A tyrosine on one of the target's helices stood out at this site, forming a hydrophobic patch with two neighbouring leucines. Acidic residues bordered the patch, and a nearby loop offered backbone groups for hydrogen bonding. The target was a response regulator receiver protein, and the binder was a 92-residue minibinder. All structures and binding outcomes described here were predicted computationally, not measured.

Target sequence: MDTLQQSVHSEPTYMVTKGIGCLKKTPLILAVDDDEDNLLLLTYTLEPLNCSVITAVDGQTALNKARSEQPDLILLDIMLYPIDGIQIVSELKQDPNTKDIPVVAVTALARSDDRERILTAGCNDYISKPYMLDEMEAIIRRYLC

Starting binder sequence: MSKLLKIAKALANDPSFRSILRELIKEGKLRIIVNPDPELKEDGEPNVVLGLNKKTKKLEAFEVKASELKPDGTFVDENGDEYPSMQIKEPQ

Predicted complex (target, then binder):
Amino acid sequence: MDTLQQSVHSEPTYMVTKGIGCLKKTPLILAVDDDEDNLLLLTYTLEPLNCSVITAVDGQTALNKARSEQPDLILLDIMLYPIDGIQIVSELKQDPNTKDIPVVAVTALARSDDRERILTAGCNDYISKPYMLDEMEAIIRRYLC
Amino acid sequence: MSKLLKIAKALANDPSFRSILRELIKEGKLRIIVNPDPELKEDGEPNVVLGLNKKTKKLEAFEVKASELKPDGTFVDENGDEYPSMQIKEPQ
């Protein structure tokens, strides 16, 4: 009966590595978009910012990865399927394990009531498509620096 | 070939293009629009995009018309191949 052996070996995480050396940790961004082309382009554009990117093409995968990978920021396209993005944000913010992860909505929505819904659901910020690359950089730096 | 297209081609072919591009944006010499709006307005010069080749992971430079962009800003070339794209503009 050896089930405890593997759990005992898994966790020096509290130790010293957080404060020692002050090495810059590469921020981890979870990008959520059902269009793989958008995800590919976003991954390509974020590499010069020294960000690591993981991707999800649907809401369930996004929730699973947010919990398991603990990204430093979530970029979420909320208009791909009606209401799915808002529900994803609500679930992220209700879960104690993910509620503190900043969520930035990436949206084609221009209407003010859509922006109000996004922020009311718990998104920390939003950026409209099409966007300037320096706007995306600025938002990322705001939540990761 | 337009000045902007020449710049785009040089950037696409430079192995350190991303660092160079970032500095040009930071210096206010270029503006980059991700997922460009298909309702581009022509001012007498072609619109220039960098399309990401999904197979090679490299950028290619194109001059584009609005009809060659999908609503999500993906560029579609004459062969029907689709590229996620960024539009390059000079500062206003």

In the starting model, binder residues R18, L52 and L59 touched that tyrosine, target Y44. The binder's first strand paired its backbone with target Y131 and L133, while its second helix lay against target P48. Each variant carried edits to the binder and was compared with the reference, meaning the best design up to that point.

## Variant 1: L52F and K54Y

L52, on the binder's second strand, touched target L40, L41 and Y44. Loop residue K54 touched target L40 and formed a salt bridge with target D37. With L52F and K54Y, the design ranked far lower than the start, which remained the reference. No reliable binding pose emerged. The rings may have crowded the patch, and tyrosine could not supply lysine's charge.

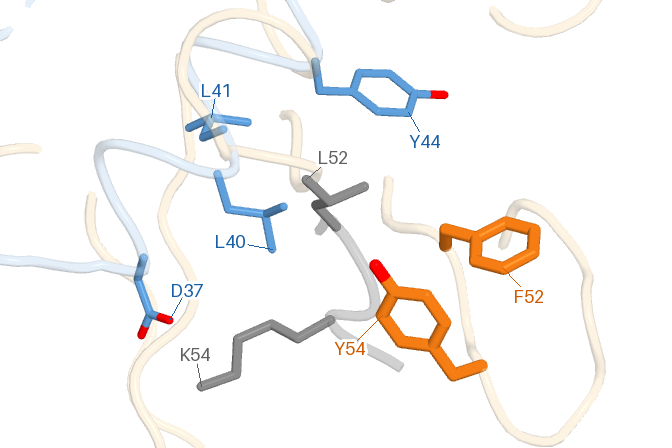
L52F and K54Y laid onto the reference pose, with old side chains in gray, new ones in orange, and target D37, L40, L41 and Y44 in blue. These views use one predicted model apiece and draw its polar contacts as dashes; some don't hold up in repeat predictions, and the text doesn't count them.

## Variant 2: R18M, R22K and L59F

On the binder's second helix, R18 touched target Y44 and P48 and formed a salt bridge with target E47, while R22 hydrogen-bonded to the backbone of target P48. L59, on the third strand, rested on target Y44. Together, R18M, R22K and L59F were predicted to strengthen binding, and this variant became the reference.

M18 gave up the salt bridge and lay against target T45 and P48. K22 kept the hydrogen bond and also packed against target P48. F59 reached both target L41 and Y44, although binder L52 lost touch with L41. The added nonpolar packing probably suited this helix, but no single edit could be credited.

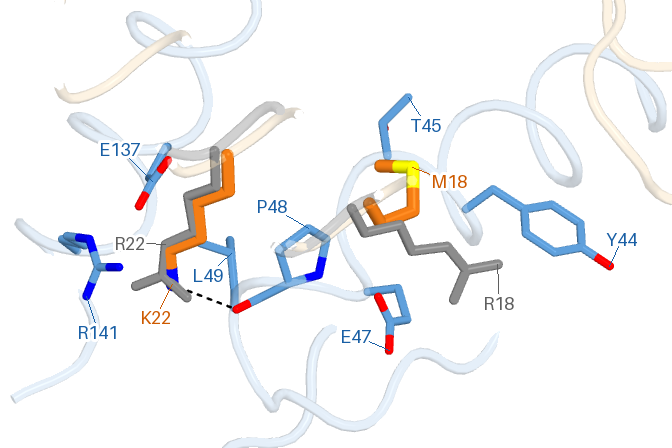
R22K and R18M beside target Y44, T45, E47 and P48.

## Variant 3: L21Y and V34L

L21, on the second helix, had no lasting contact with the target. V34, on the first strand, touched target Y131 and L133 and paired its backbone with Y131. The variant carrying L21Y and V34L underperformed in silico and was dropped. Y21 reached target L133 and L34 kept valine's partners, so the contacts did not explain the decline.

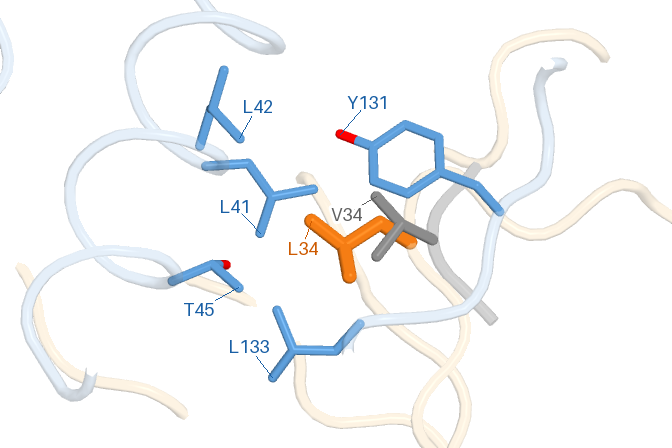
V34L among target L41, T45, Y131 and L133.

## Variant 4: K57L, F59L and D72E

On the third strand, K57 touched target L40, and F59 covered target L41 and Y44. Loop residue D72 sat near the like charge of target D35. After K57L, F59L and D72E, the modelled interaction got much weaker, and the reference stood. The binder could not be placed with confidence. Leucine at 59 had supported a pose in the starting design, so the other edits probably contributed.

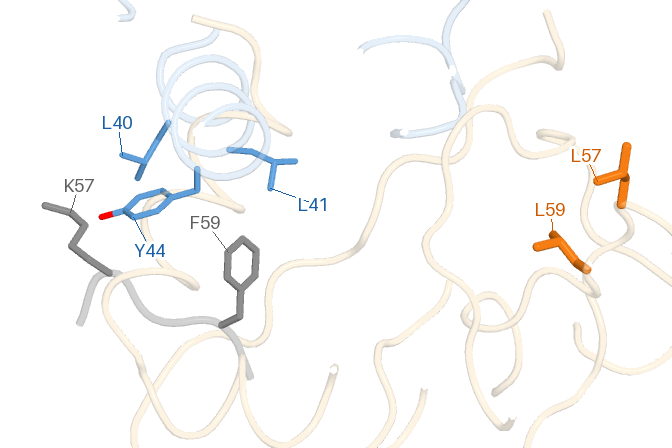
F59L and K57L laid onto the reference pose near target L40, L41 and Y44.

## Variant 5: L52Y and P84F

Binder L52 leaned on target L40, and loop residue P84 touched target D37 and L41. With L52Y and P84F, the design was expected to be a far weaker binder, and neither edit was kept. Its pose was uncertain. Both aromatic replacements at 52 had now appeared in poor variants, suggesting limited room, though losing proline's rigidity could also have mattered.

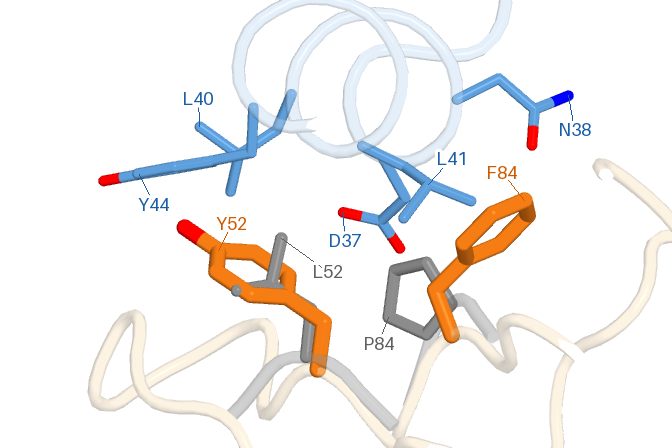
L52Y and P84F laid onto the reference pose beside target D37, L40, L41 and Y44.

## Variant 6: I25S, V34I and K54E

I25, on the second helix, touched target L133 and D134. V34 lay against target Y131 and L133, and K54 paired with target D37. The combination of I25S, V34I and K54E ranked far lower and was discarded. No dependable pose was found. Glutamate would plausibly repel target D37, while serine would remove nonpolar surface and isoleucine would add bulk to the paired strand.

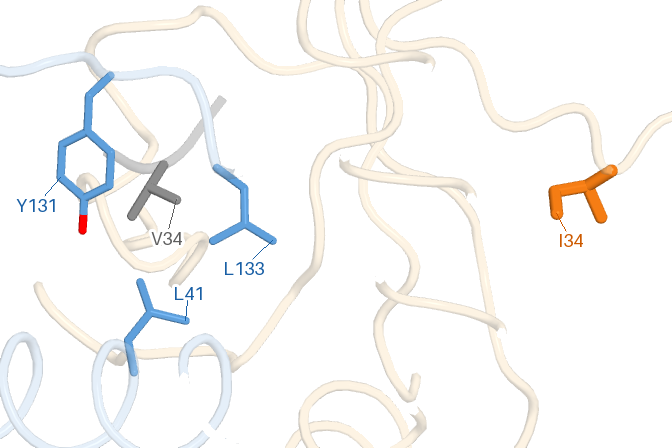
V34I laid onto the reference pose near target L41, Y131 and L133.

## Variant 7: R31Y, I33L and F59W

Along the first strand, R31 touched target M132 and I33 touched target P130, while F59 sat on target L41 and Y44. R31Y, I33L and F59W were predicted to weaken binding greatly, leaving the reference in place. The prediction settled on no clear pose. Tryptophan may have been too large for the patch, or leucine may have suited the strand less well than isoleucine.

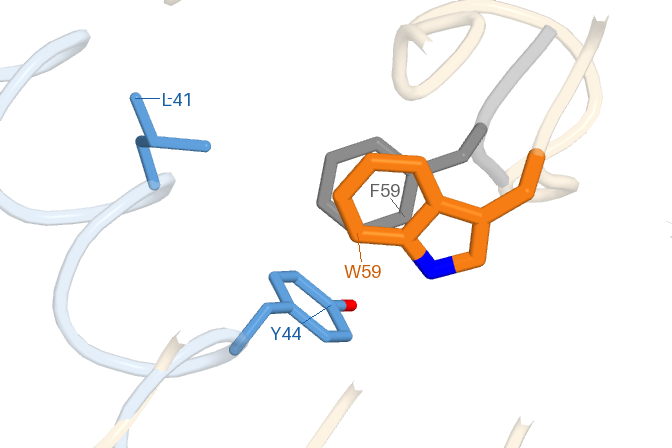
F59W laid onto the reference pose against target L41 and Y44.

## Variant 8: K22R and P84S

Binder K22 touched target P48 and hydrogen-bonded to its backbone, and P84 rested on target D37 and L41. With K22R and P84S, the variant underperformed by a wide margin in silico and was set aside.

R22 gained a salt bridge with target E137, bonded to the backbone of target T45, and touched target P48, L49 and L133. S84, however, only grazed the target, and binder N35 lost its hydrogen bond to target N38. Losing the proline's packing probably outweighed anything the arginine added.

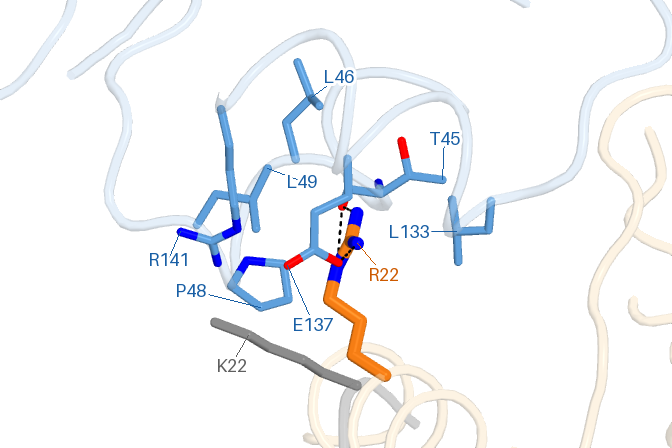
K22R among target T45, P48, L49, L133 and E137.

## Variant 9: V34T and N35I

Binder V34 nestled against target Y131 and L133, and the adjoining loop residue N35 hydrogen-bonded to target N38. V34T and N35I made the modelled interaction far weaker and were not carried forward. Without a trustworthy pose, the cause could only be inferred: threonine put a hydroxyl in a nonpolar spot, and isoleucine's side chain could not form a hydrogen bond.

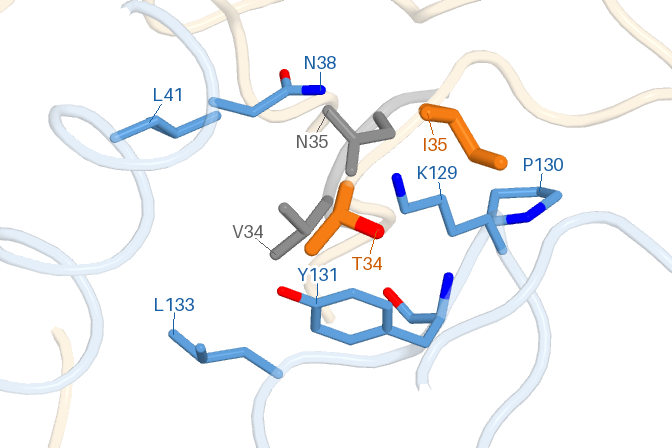
V34T and N35I laid onto the reference pose near target N38, Y131 and L133.

## Variant 10: I32V and D37T

I32, on the first strand, touched target L133 and paired with its backbone. The binder's own D37, in a loop, only brushed target P130. The variant with I32V and D37T outperformed the reference in silico and replaced it.

V32 preserved both the backbone bond and the packing, and T37 now rested against target P130. An uncharged side chain with a methyl group probably suited the proline ring better than aspartate did, although the smaller valine may also have helped.

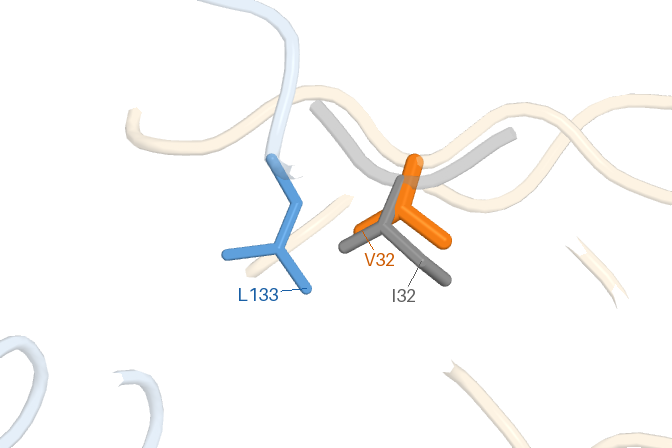
I32V next to target L133.

## Variant 11: M18G and K22E

In the new reference, M18 touched target T45 and P48, while K22 touched target P48 and formed a salt bridge with target E137. M18G and K22E gave what was expected to be a weaker binder, so both were dropped. G18 hardly reached target P48, and E22 faced the like charge of target E137. Lost packing, charge repulsion and glycine's poor fit in helices were all plausible causes.

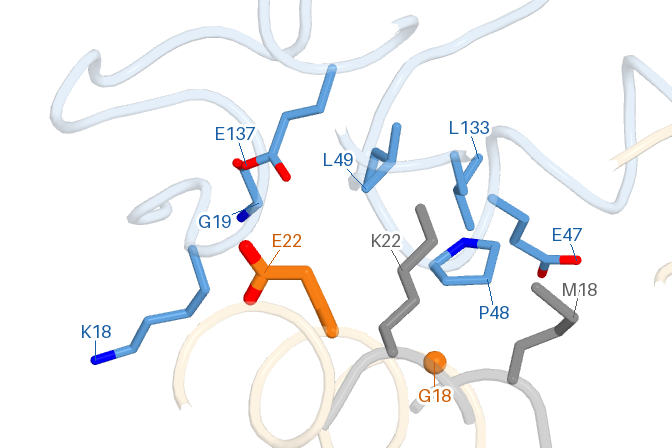
K22E and M18G near target E47, P48, L49 and E137.

## Variant 12: I25F, F59Y and D72Q

Binder I25 met target L133 and D134, F59 met target L41 and Y44, and D72 lay near target D35. With I25F, F59Y and D72Q, the design ranked far below the reference and was not kept. It had no reliable pose. Extra bulk at 25 or a hydroxyl on the hydrophobic patch may have cost more than removing the charge at 72 could repay.

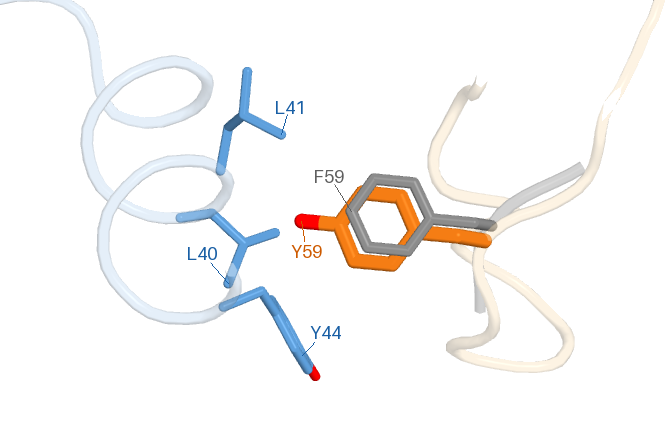
F59Y laid onto the reference pose beside target L40, L41 and Y44.

## Variant 13: K54G and K57I

Binder K54 held the salt bridge to target D37, and K57 lay along target L40. Binding was predicted to weaken sharply with K54G and K57I, so the reference stayed. The binder's placement became uncertain. Every replacement of K54 had removed its positive charge and accompanied a large decline, which suggested that the salt bridge mattered, though none was tested alone.

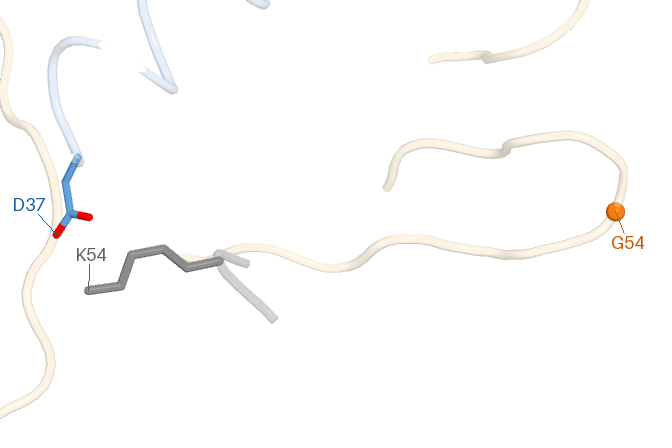
K54G laid onto the reference pose opposite target D37.

## Variant 14: K22R and R31Y

Binder K22 touched target P48 and paired with target E137, while R31 touched target M132. K22R and R31Y left the modelled interaction essentially unchanged, and the reference was retained.

R22 kept lysine's contacts, though near the like charge of target R141, and Y31 still rested on target M132. Each apparently did its predecessor's job. This pointed to P84S as the likelier problem in variant 8, and to I33L or F59W in variant 7.

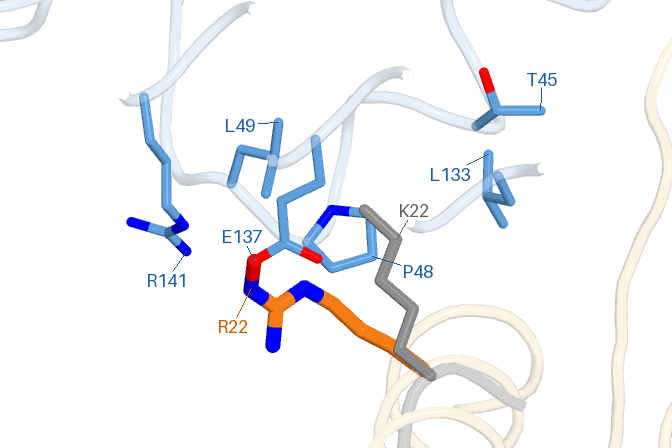
K22R with target P48, E137 and R141.

## Variant 15: M18F, I25L and V34I

Binder M18 touched target T45 and P48, I25 touched target L133 and D134, and V34 touched target Y131 and L133. The variant combining M18F, I25L and V34I underperformed heavily in silico and was discarded.

F18 lay against target Y44, E47 and P48. I34 kept its backbone bond but exchanged target L133 for T45. L25 lost target D134, and binder K22 lost its salt bridge. All three positions stayed hydrophobic, so side-chain shape probably mattered.

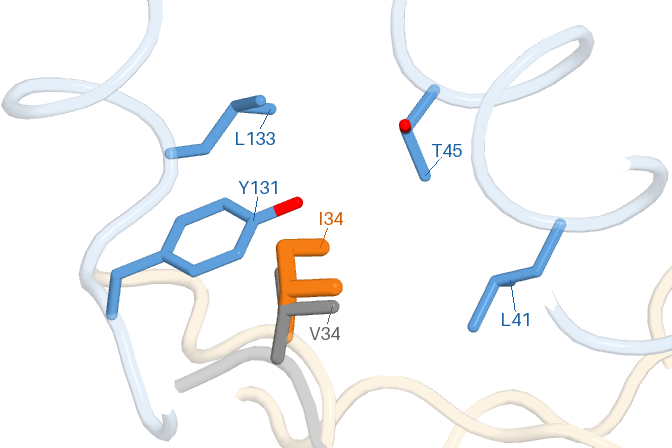
V34I among target L41, T45, Y131 and L133.

## Variant 16: L4S and E27S

Neither L4, on the binder's first helix, nor E27, on its second, made a persistent contact with the target. With L4S and E27S, the design ranked far lower, and the reference held. The serines made no steady contact either, so the interface offered no explanation. Serine may have destabilized the helices that supported the binding surface.

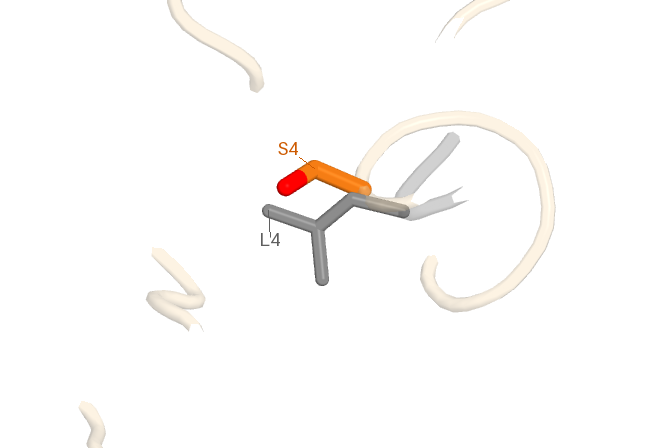
L4S, with no target residue close enough to be drawn.

## Variant 17: M18R, I25L and Q87L

Binder M18 lay on target T45 and P48, and I25 on target L133 and D134. Q87, on the sixth strand, had no regular partner on the target. M18R, I25L and Q87L were predicted to weaken binding greatly and were not adopted.

R18 regained the salt bridge with target E47 but lost target T45, and L87 made no stable contact. As in variant 15, L25 lost target D134 and binder K22 lost its bridge to target E137. That repetition cast suspicion on I25L without isolating it.

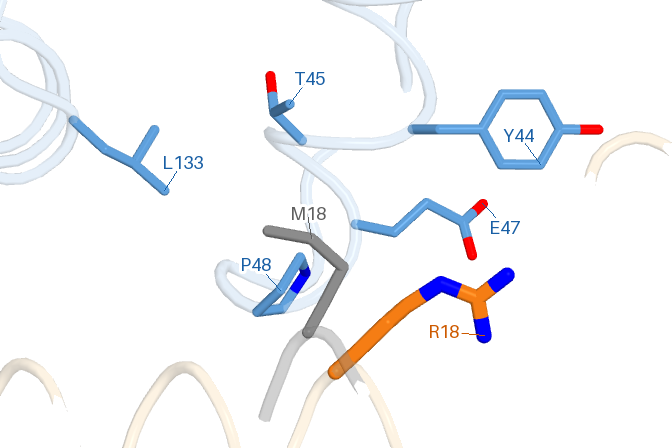
M18R beside target Y44, T45, E47 and P48.

## The final design

Variant 10 was the best design overall. It carried R18M, R22K and L59F from variant 2 together with I32V and D37T, ranked far higher than the start, and had a confidently predicted interface.

Final binder sequence: MSKLLKIAKALANDPSFMSILKELIKEGKLRVIVNPTPELKEDGEPNVVLGLNKKTKKFEAFEVKASELKPDGTFVDENGDEYPSMQIKEPQ

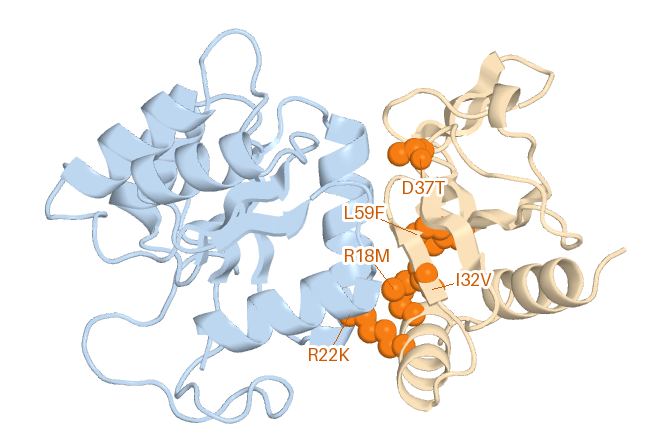
The whole final complex, with the target in pale blue, the binder in pale orange, and side chains that differ from the start as orange spheres.

## What the predictions favored

Because edits always came in groups, the preferences of individual positions remained inferences. The predictions favored a binder strand paired with the backbone of target Y131 and L133, with compact valines at 32 and 34. Beside them, binder I33 and T37 covered target P130, and either arginine or tyrosine at 31 served against target M132.

Over target L40, L41 and Y44, they favored leucine at binder position 52, phenylalanine at 59 and proline at 84, with K57 alongside. On the binder's second helix, methionine at 18 suited target T45 and P48, and isoleucine at 25 suited target L133 and D134. Positive charges complemented the acidic border, with lysine at 54 facing target D37 and lysine or arginine at 22 facing target E137.

The changes to avoid, judging by the lower-ranked variants, were acidic residues at binder positions 22 or 54, aromatic rings at 52, larger or more polar rings at 59, and replacements of I25, V34 or P84. Even away from the interface, the predictions favored the existing helix residues at 4 and 27 over a pair of serines.